Student: The target is a PIN domain-containing protein from Alphaproteobacteria: MRHLLLDTHAWAWSMTADIRLSATAIAAIEQAETVSISAISLFEIGQKVRFGKWPEMAPFLDQLIPLAKEQGGRLLEVSLETSLLAATLAWDHRDPFDRIIAATAITRGLQLISTDSGFAALAVMQKWPGLVW
The starting nanobody is: EVQLVESGGGLVQPGGSLRLSCAASGSIGRILFMAWYRQAPGKGRELVAGITSRGLTIYADSVKGRFTISRDNAKNTLYLQMNSLRPEDTAVYYCAFALLGSSGGLSATYWGQGTLVTVSS

Folding the sequences together gives this model.
Amino acid sequence: MRHLLLDTHAWAWSMTADIRLSATAIAAIEQAETVSISAISLFEIGQKVRFGKWPEMAPFLDQLIPLAKEQGGRLLEVSLETSLLAATLAWDHRDPFDRIIAATAITRGLQLISTDSGFAALAVMQKWPGLVW
Amino acid sequence: EVQLVESGGGLVQPGGSLRLSCAASGSIGRILFMAWYRQAPGKGRELVAGITSRGLTIYADSVKGRFTISRDNAKNTLYLQMNSLRPEDTAVYYCAFALLGSSGGLSATYWGQGTLVTVSS
């Protein structure tokens, strides 16, 4: 059975029934044994709303934690190990949110749900759990 | 397995009203979010209105004050009351439910087939 980590957009789309969540992602989430979300995704949504880059999520900000708890997903803090791995990964990807997400997938052994093909480059790593979209 | 069926669409004159319904059937778990989206010809699908399991309602700016979303949790039915309809409201309206998954915890997303609303004189 699969143990999944949602990236920030996949999580937001799962909460809002957004059509951009792929059929493969939907099937994987439905069949998964566990589904996890990183605390960094809360920060990313909040920052993007504050900067005007994700206005459709603004009404959800005060509800993110309650909705995540109601969903029954695992809310993951960012560990010291994950933080250091995110900083040092041999990966030419500069987005700190994506680096923390990738490091979380590796340290927790979780397959990542993401439409961002940039994560595909991590498949060369033995410890990379996989990308699903 | 969940199926969503919209109803209540049709042809209406400007200023008129319609009430859309979306009935969910099948093995329905707990509902996290229910929404109406619409898609006009040549445009992308946009959120019209949504309601969370906690009762938060969300409306597109273009419909605020004219449309009201509501739900009947006992019947697993979502409604959209559309008043003061305008030609620009013409679109296919889709309901969408985010449900908690049967095996894994987090929500799965389901879509209806759509119902056409035409606002024309």

Tutor: All structures and binding changes here come from computer predictions, not from lab measurements.

Student: Numbering each chain sequentially, what does A98Q in the nanobody's CDR3 do?

Tutor: It is predicted to be neutral. Neither alanine nor glutamine yields a reliable model of the complex, so there are no contacts to compare. The starting design remains our reference, the best so far.

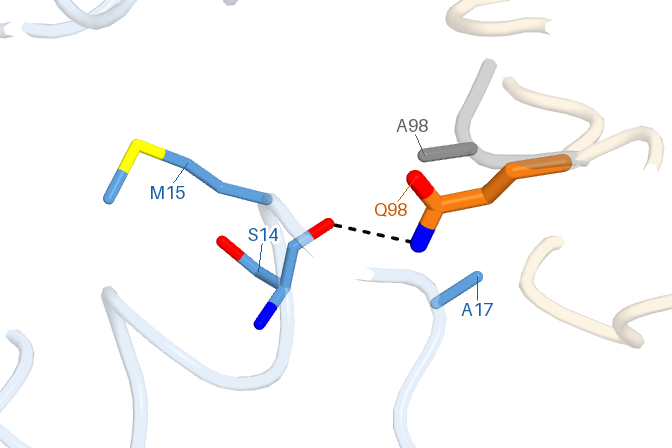
A98Q near target S14, M15 and A17, with the old side chain gray, the new one orange and target residues blue. In every panel, a dashed line is a polar contact in that particular model; only those that persist from model to model count as bonds in the text.

Student: What about I58P, in CDR2?

Tutor: This swap is predicted to be strongly beneficial. A credible binding mode appears, with the proline resting against target P59 and F60. Its compact, nonpolar ring probably suits that hydrophobic patch, and may also stiffen the backbone. I58P becomes the reference.

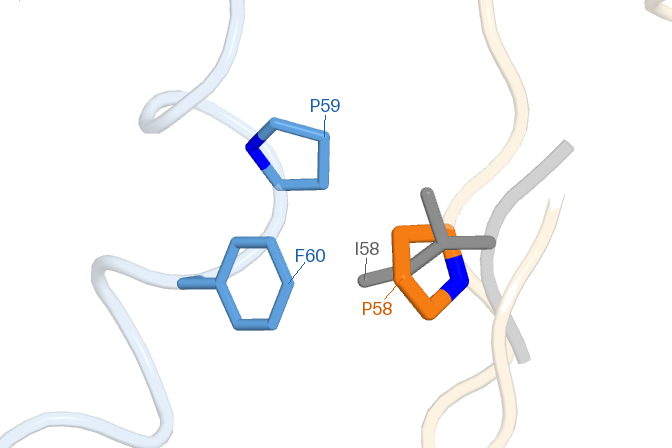
I58P with target P59 and F60.

Student: And L32F, in CDR1?

Tutor: The prediction is neutral. Leucine touches target M15, E70 and Q71. Phenylalanine keeps these and reaches L67, while binder Y37 picks up target D18. The extra contact brings no clear gain, so L32 stays.

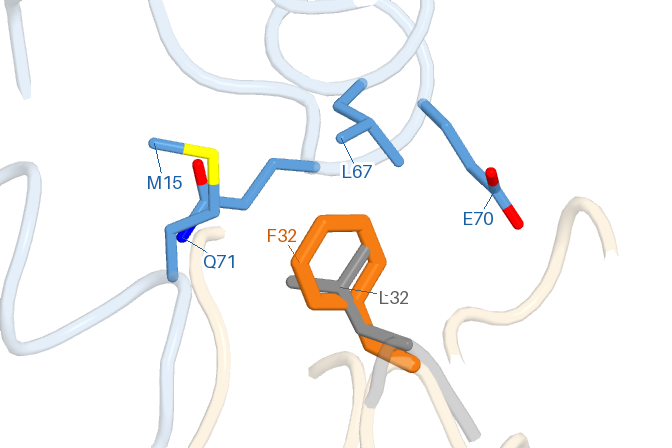
L32F with target M15, L67, E70 and Q71.

Student: How does R30L, in the same loop, fare?

Tutor: It is predicted to be deleterious. Arginine forms a salt bridge with target E70, whereas leucine makes no consistent contact with the target. Losing that charge pair is the likely cost.

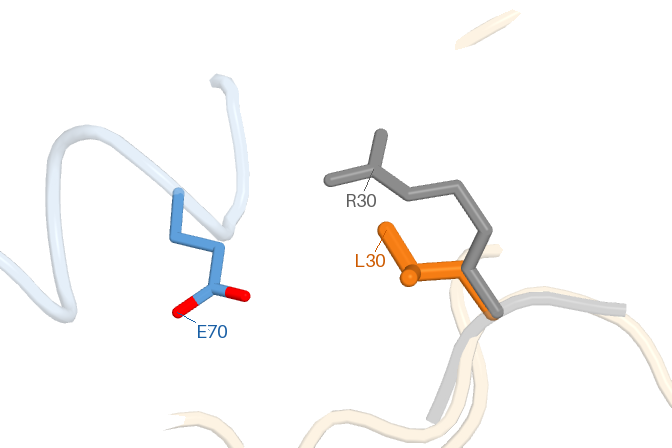
R30L with target E70.

Student: What happens with A98Y?

Tutor: A strongly deleterious effect is predicted. In the reference, the alanine sits against target A17; with tyrosine, the complex can no longer be modelled reliably. There may be no room for a ring here. The earlier glutamine says little about space, since that design had no dependable pose to lose.

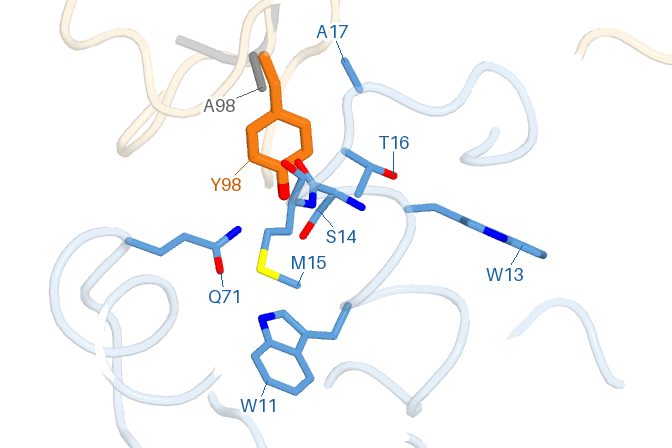
A98Y overlaid on the reference pose, with target W11, W13, S14, M15, T16, A17 and Q71.

Student: What does R54L do in CDR2?

Tutor: This mutant is predicted to be neutral. Both side chains lie against target Q63, P66 and L67, which suggests that arginine contributes through its hydrocarbon stem more than its charge. The reference keeps R54.

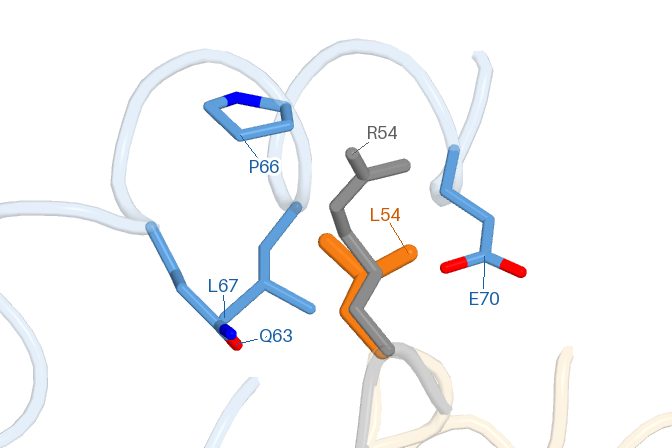
R54L with target Q63, P66, L67 and E70.

Student: And F33Y, in CDR1?

Tutor: That is predicted to be strongly deleterious. Phenylalanine nestles against target T16 and F60, and tyrosine leaves no trustworthy pose. The only addition is a hydroxyl, which perhaps crowds the site or is buried without a hydrogen-bond partner.

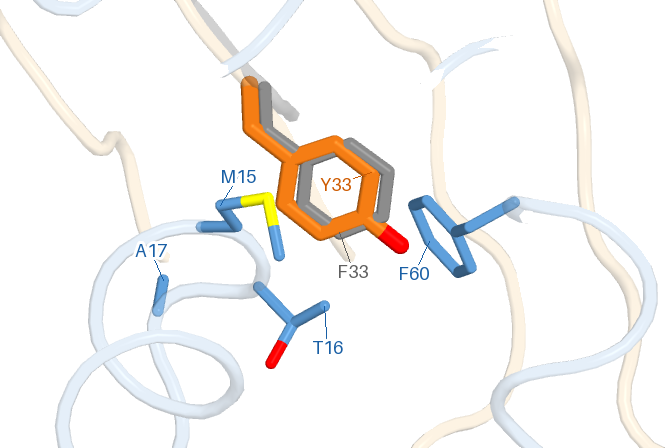
F33Y with target M15, T16, A17 and F60.

Student: How about A96M, at the base of CDR3?

Tutor: The predicted effect is strongly deleterious. Alanine only grazes target A17, and with methionine the binding mode becomes uncertain. The longer side chain may obstruct the target's approach or disturb the nanobody's own packing.

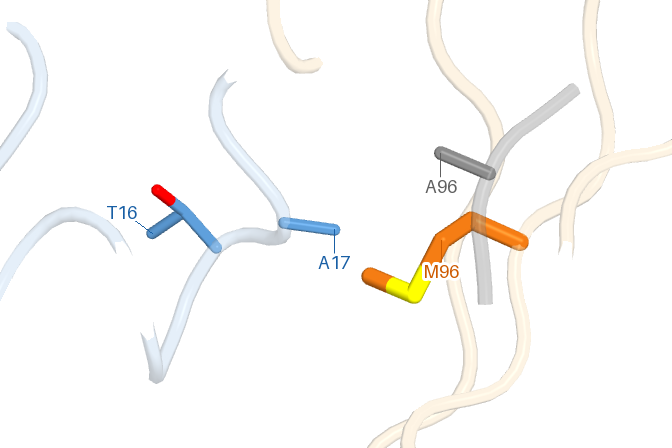
A96M with target T16 and A17.

Student: What comes of L100Y, further along CDR3?

Tutor: It is predicted to be strongly deleterious. Tyrosine retains leucine's contacts with target E70 and Q71 and adds a hydrogen bond to E70, but binder L32 loses touch with target M15. The ring may displace its neighbor, though the contacts hardly explain so large a drop.

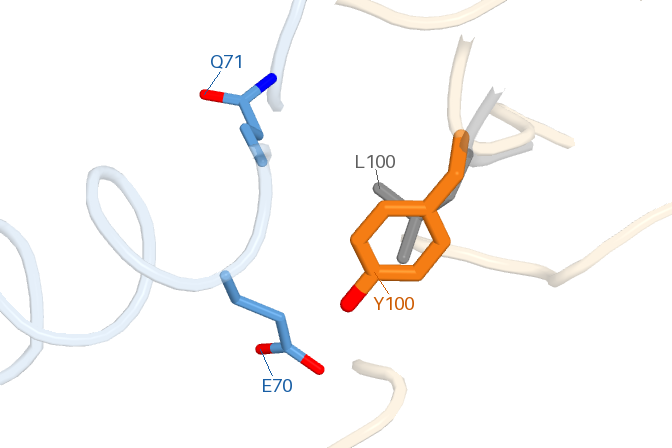
L100Y with target E70 and Q71.

Student: Back in CDR2, what does L56K do?

Tutor: This one is predicted to be deleterious. Leucine covers target P59, F60 and Q63; lysine keeps only P59 and forms a salt bridge with D62. Binder L32 also loses target M15, and binder T52 and R54 lose L67. The charge pair apparently cannot repay the lost packing.

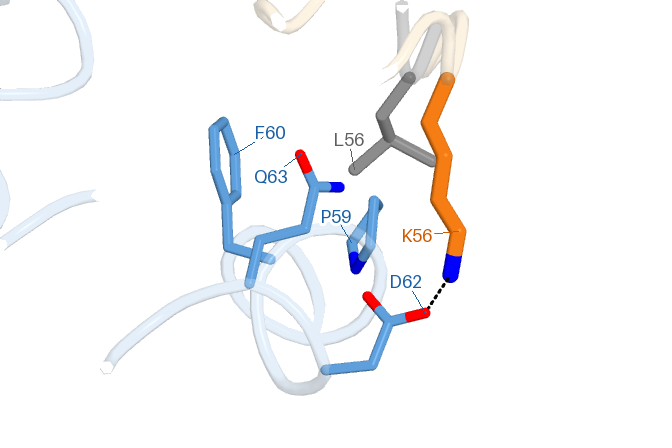
L56K with target P59, F60, D62 and Q63.

Student: And L56P?

Tutor: Here the prediction is strongly deleterious. Leucine's fit against target P59, F60 and Q63 gives way to a complex with no dependable arrangement. Proline has less reach and may distort the loop, so both swaps point to a need for leucine's nonpolar bulk.

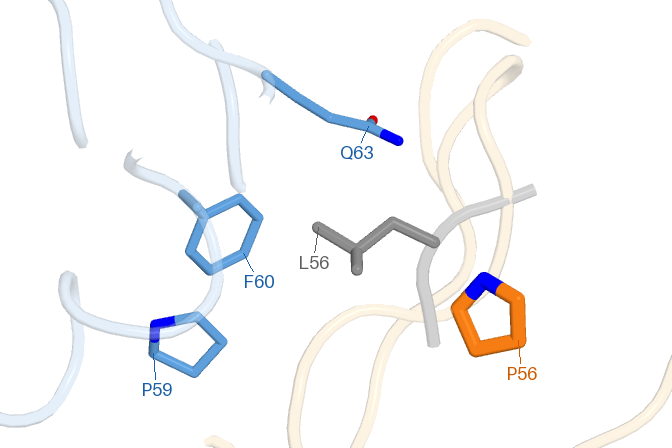
L56P overlaid on the reference pose, with target P59, F60 and Q63.

Student: What is the result of R54Y?

Tutor: It is predicted to be strongly deleterious. Tyrosine touches target Q63, P66 and L67 just as arginine does, and adds a hydrogen bond to the backbone of P66. The contacts do not account for this outcome; possibly the rigid ring fits less well than arginine or leucine.

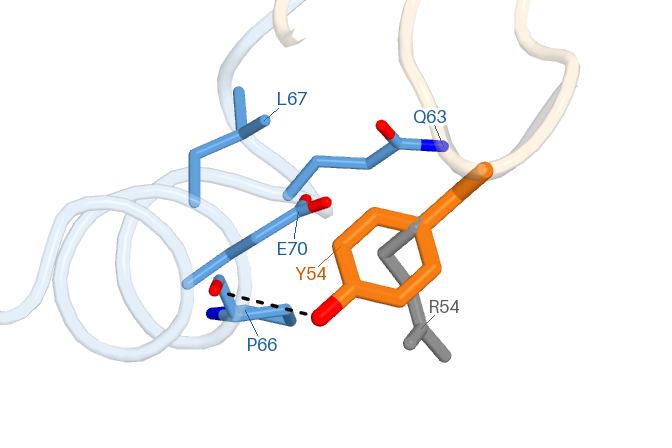
R54Y with target Q63, P66, L67 and E70.

Student: And R54S?

Tutor: Serine, too, is predicted to be strongly deleterious. It hydrogen-bonds to target Q63 but gives up arginine's packing on Q63, P66 and L67. Binder T52 loses its hydrogen bond to Q63 and its contact with L67, and binder L56 loses Q63. Taken together, the swaps suggest position 54 needs an aliphatic stretch long enough to cover this surface.

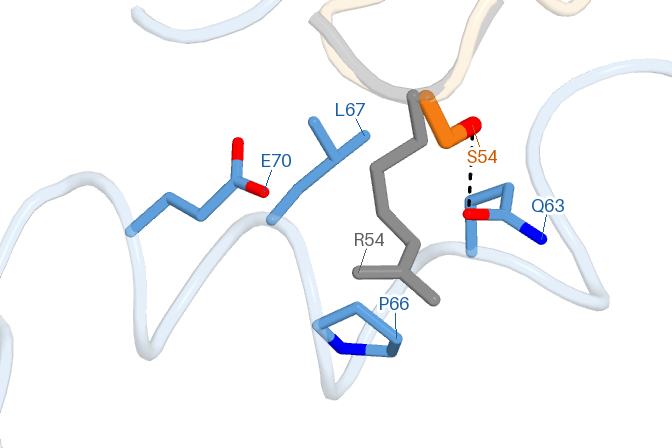
R54S with target Q63, P66, L67 and E70.

Student: How does T109P, in CDR3, fare?

Tutor: The swap is predicted to be beneficial. Threonine touches target A17 and I26; proline keeps both and adds L21, while binder S107 gains a hydrogen bond to target Q71. The ring plausibly fits this nonpolar patch better and steadies the loop. The reference is now I58P/T109P.

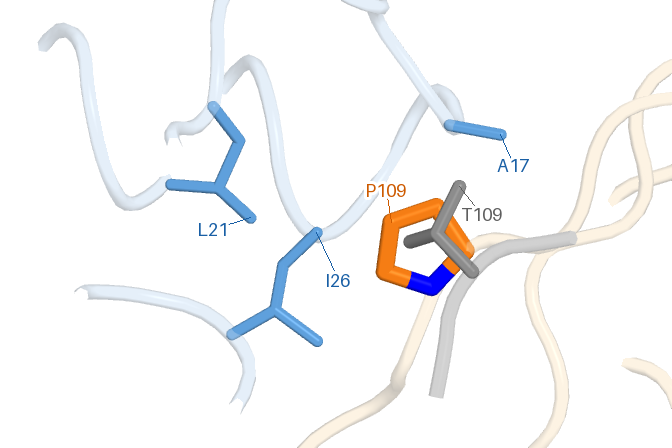
T109P with target A17, L21 and I26.

Student: What does L32F do on this reference?

Tutor: This time it is predicted to be beneficial. Leucine and phenylalanine both touch target M15, L67, E70 and Q71, and binder T52 loses its hydrogen bond to target Q63, so the contacts offer no clear reason. The ring may fill the site better once P109 is present. L32F joins the reference, showing that a swap's effect can depend on its background.

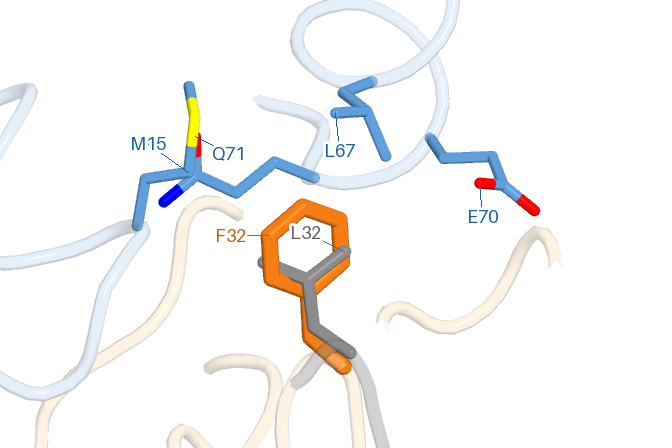
L32F with target M15, L67, E70 and Q71.

Student: What about T52G, in CDR2?

Tutor: It is predicted to be deleterious. Threonine leans on target F60 and L67, while glycine has no lasting contact. Binder L56 gains target P59, but binder R54 loses L67, and binder S103 loses its hydrogen bond to the backbone of target E30. Removing the side chain probably leaves a gap and loosens the loop.

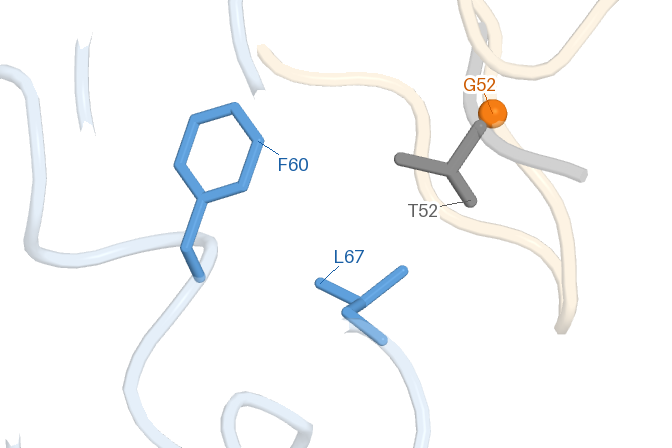
T52G with target F60 and L67.

Student: Which design is best overall?

Tutor: L32F/I58P/T109P, which is predicted to be far better than the start and has a confidently modelled interface: EVQLVESGGGLVQPGGSLRLSCAASGSIGRIFFMAWYRQAPGKGRELVAGITSRGLTPYADSVKGRFTISRDNAKNTLYLQMNSLRPEDTAVYYCAFALLGSSGGLSAPYWGQGTLVTVSS

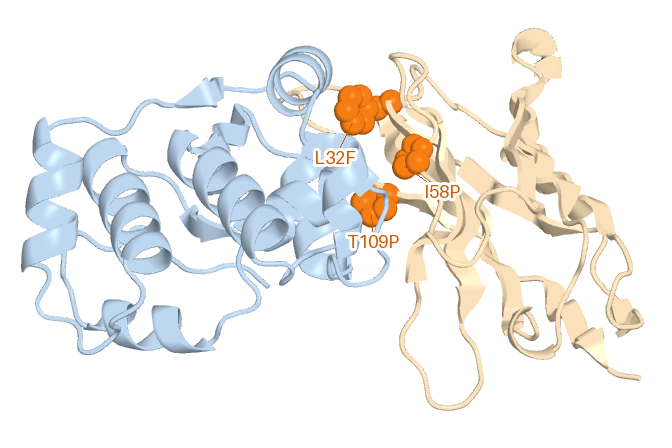
The final complex, with the target pale blue, the binder pale orange and side chains differing from the start as orange spheres.

Student: So what does this target want from a binder?

Tutor: The predictions favor close nonpolar packing. Around target P59, F60, Q63, P66 and L67, that means proline at binder position 58, leucine at 56, threonine at 52, and arginine or leucine at 54. Phenylalanine suits position 33, against target T16 and F60, and in the final background also 32, against M15, L67, E70 and Q71.

In CDR3, they favor alanine at 96 and 98 near target A17, leucine at 100 beside Q71, and proline at 109 against A17, L21 and I26. Binder R30 is preferred over leucine, although its salt bridge is not among the final contacts.

The final model also has binder S53 hydrogen-bonding to target E70, S103 to Y110 running along the surface around target E30, A32 and Q71, and framework Y37, R45, L47 and W111 meeting target T16, A17, I19 and F60. Apart from 109, these positions are untested.

The predictions argue against bulk at 96 and 98, tyrosine at 33, 54 or 100, shrinking 52 or 54, lysine or proline at 56, and trading nonpolar packing for a new hydrogen bond or salt bridge.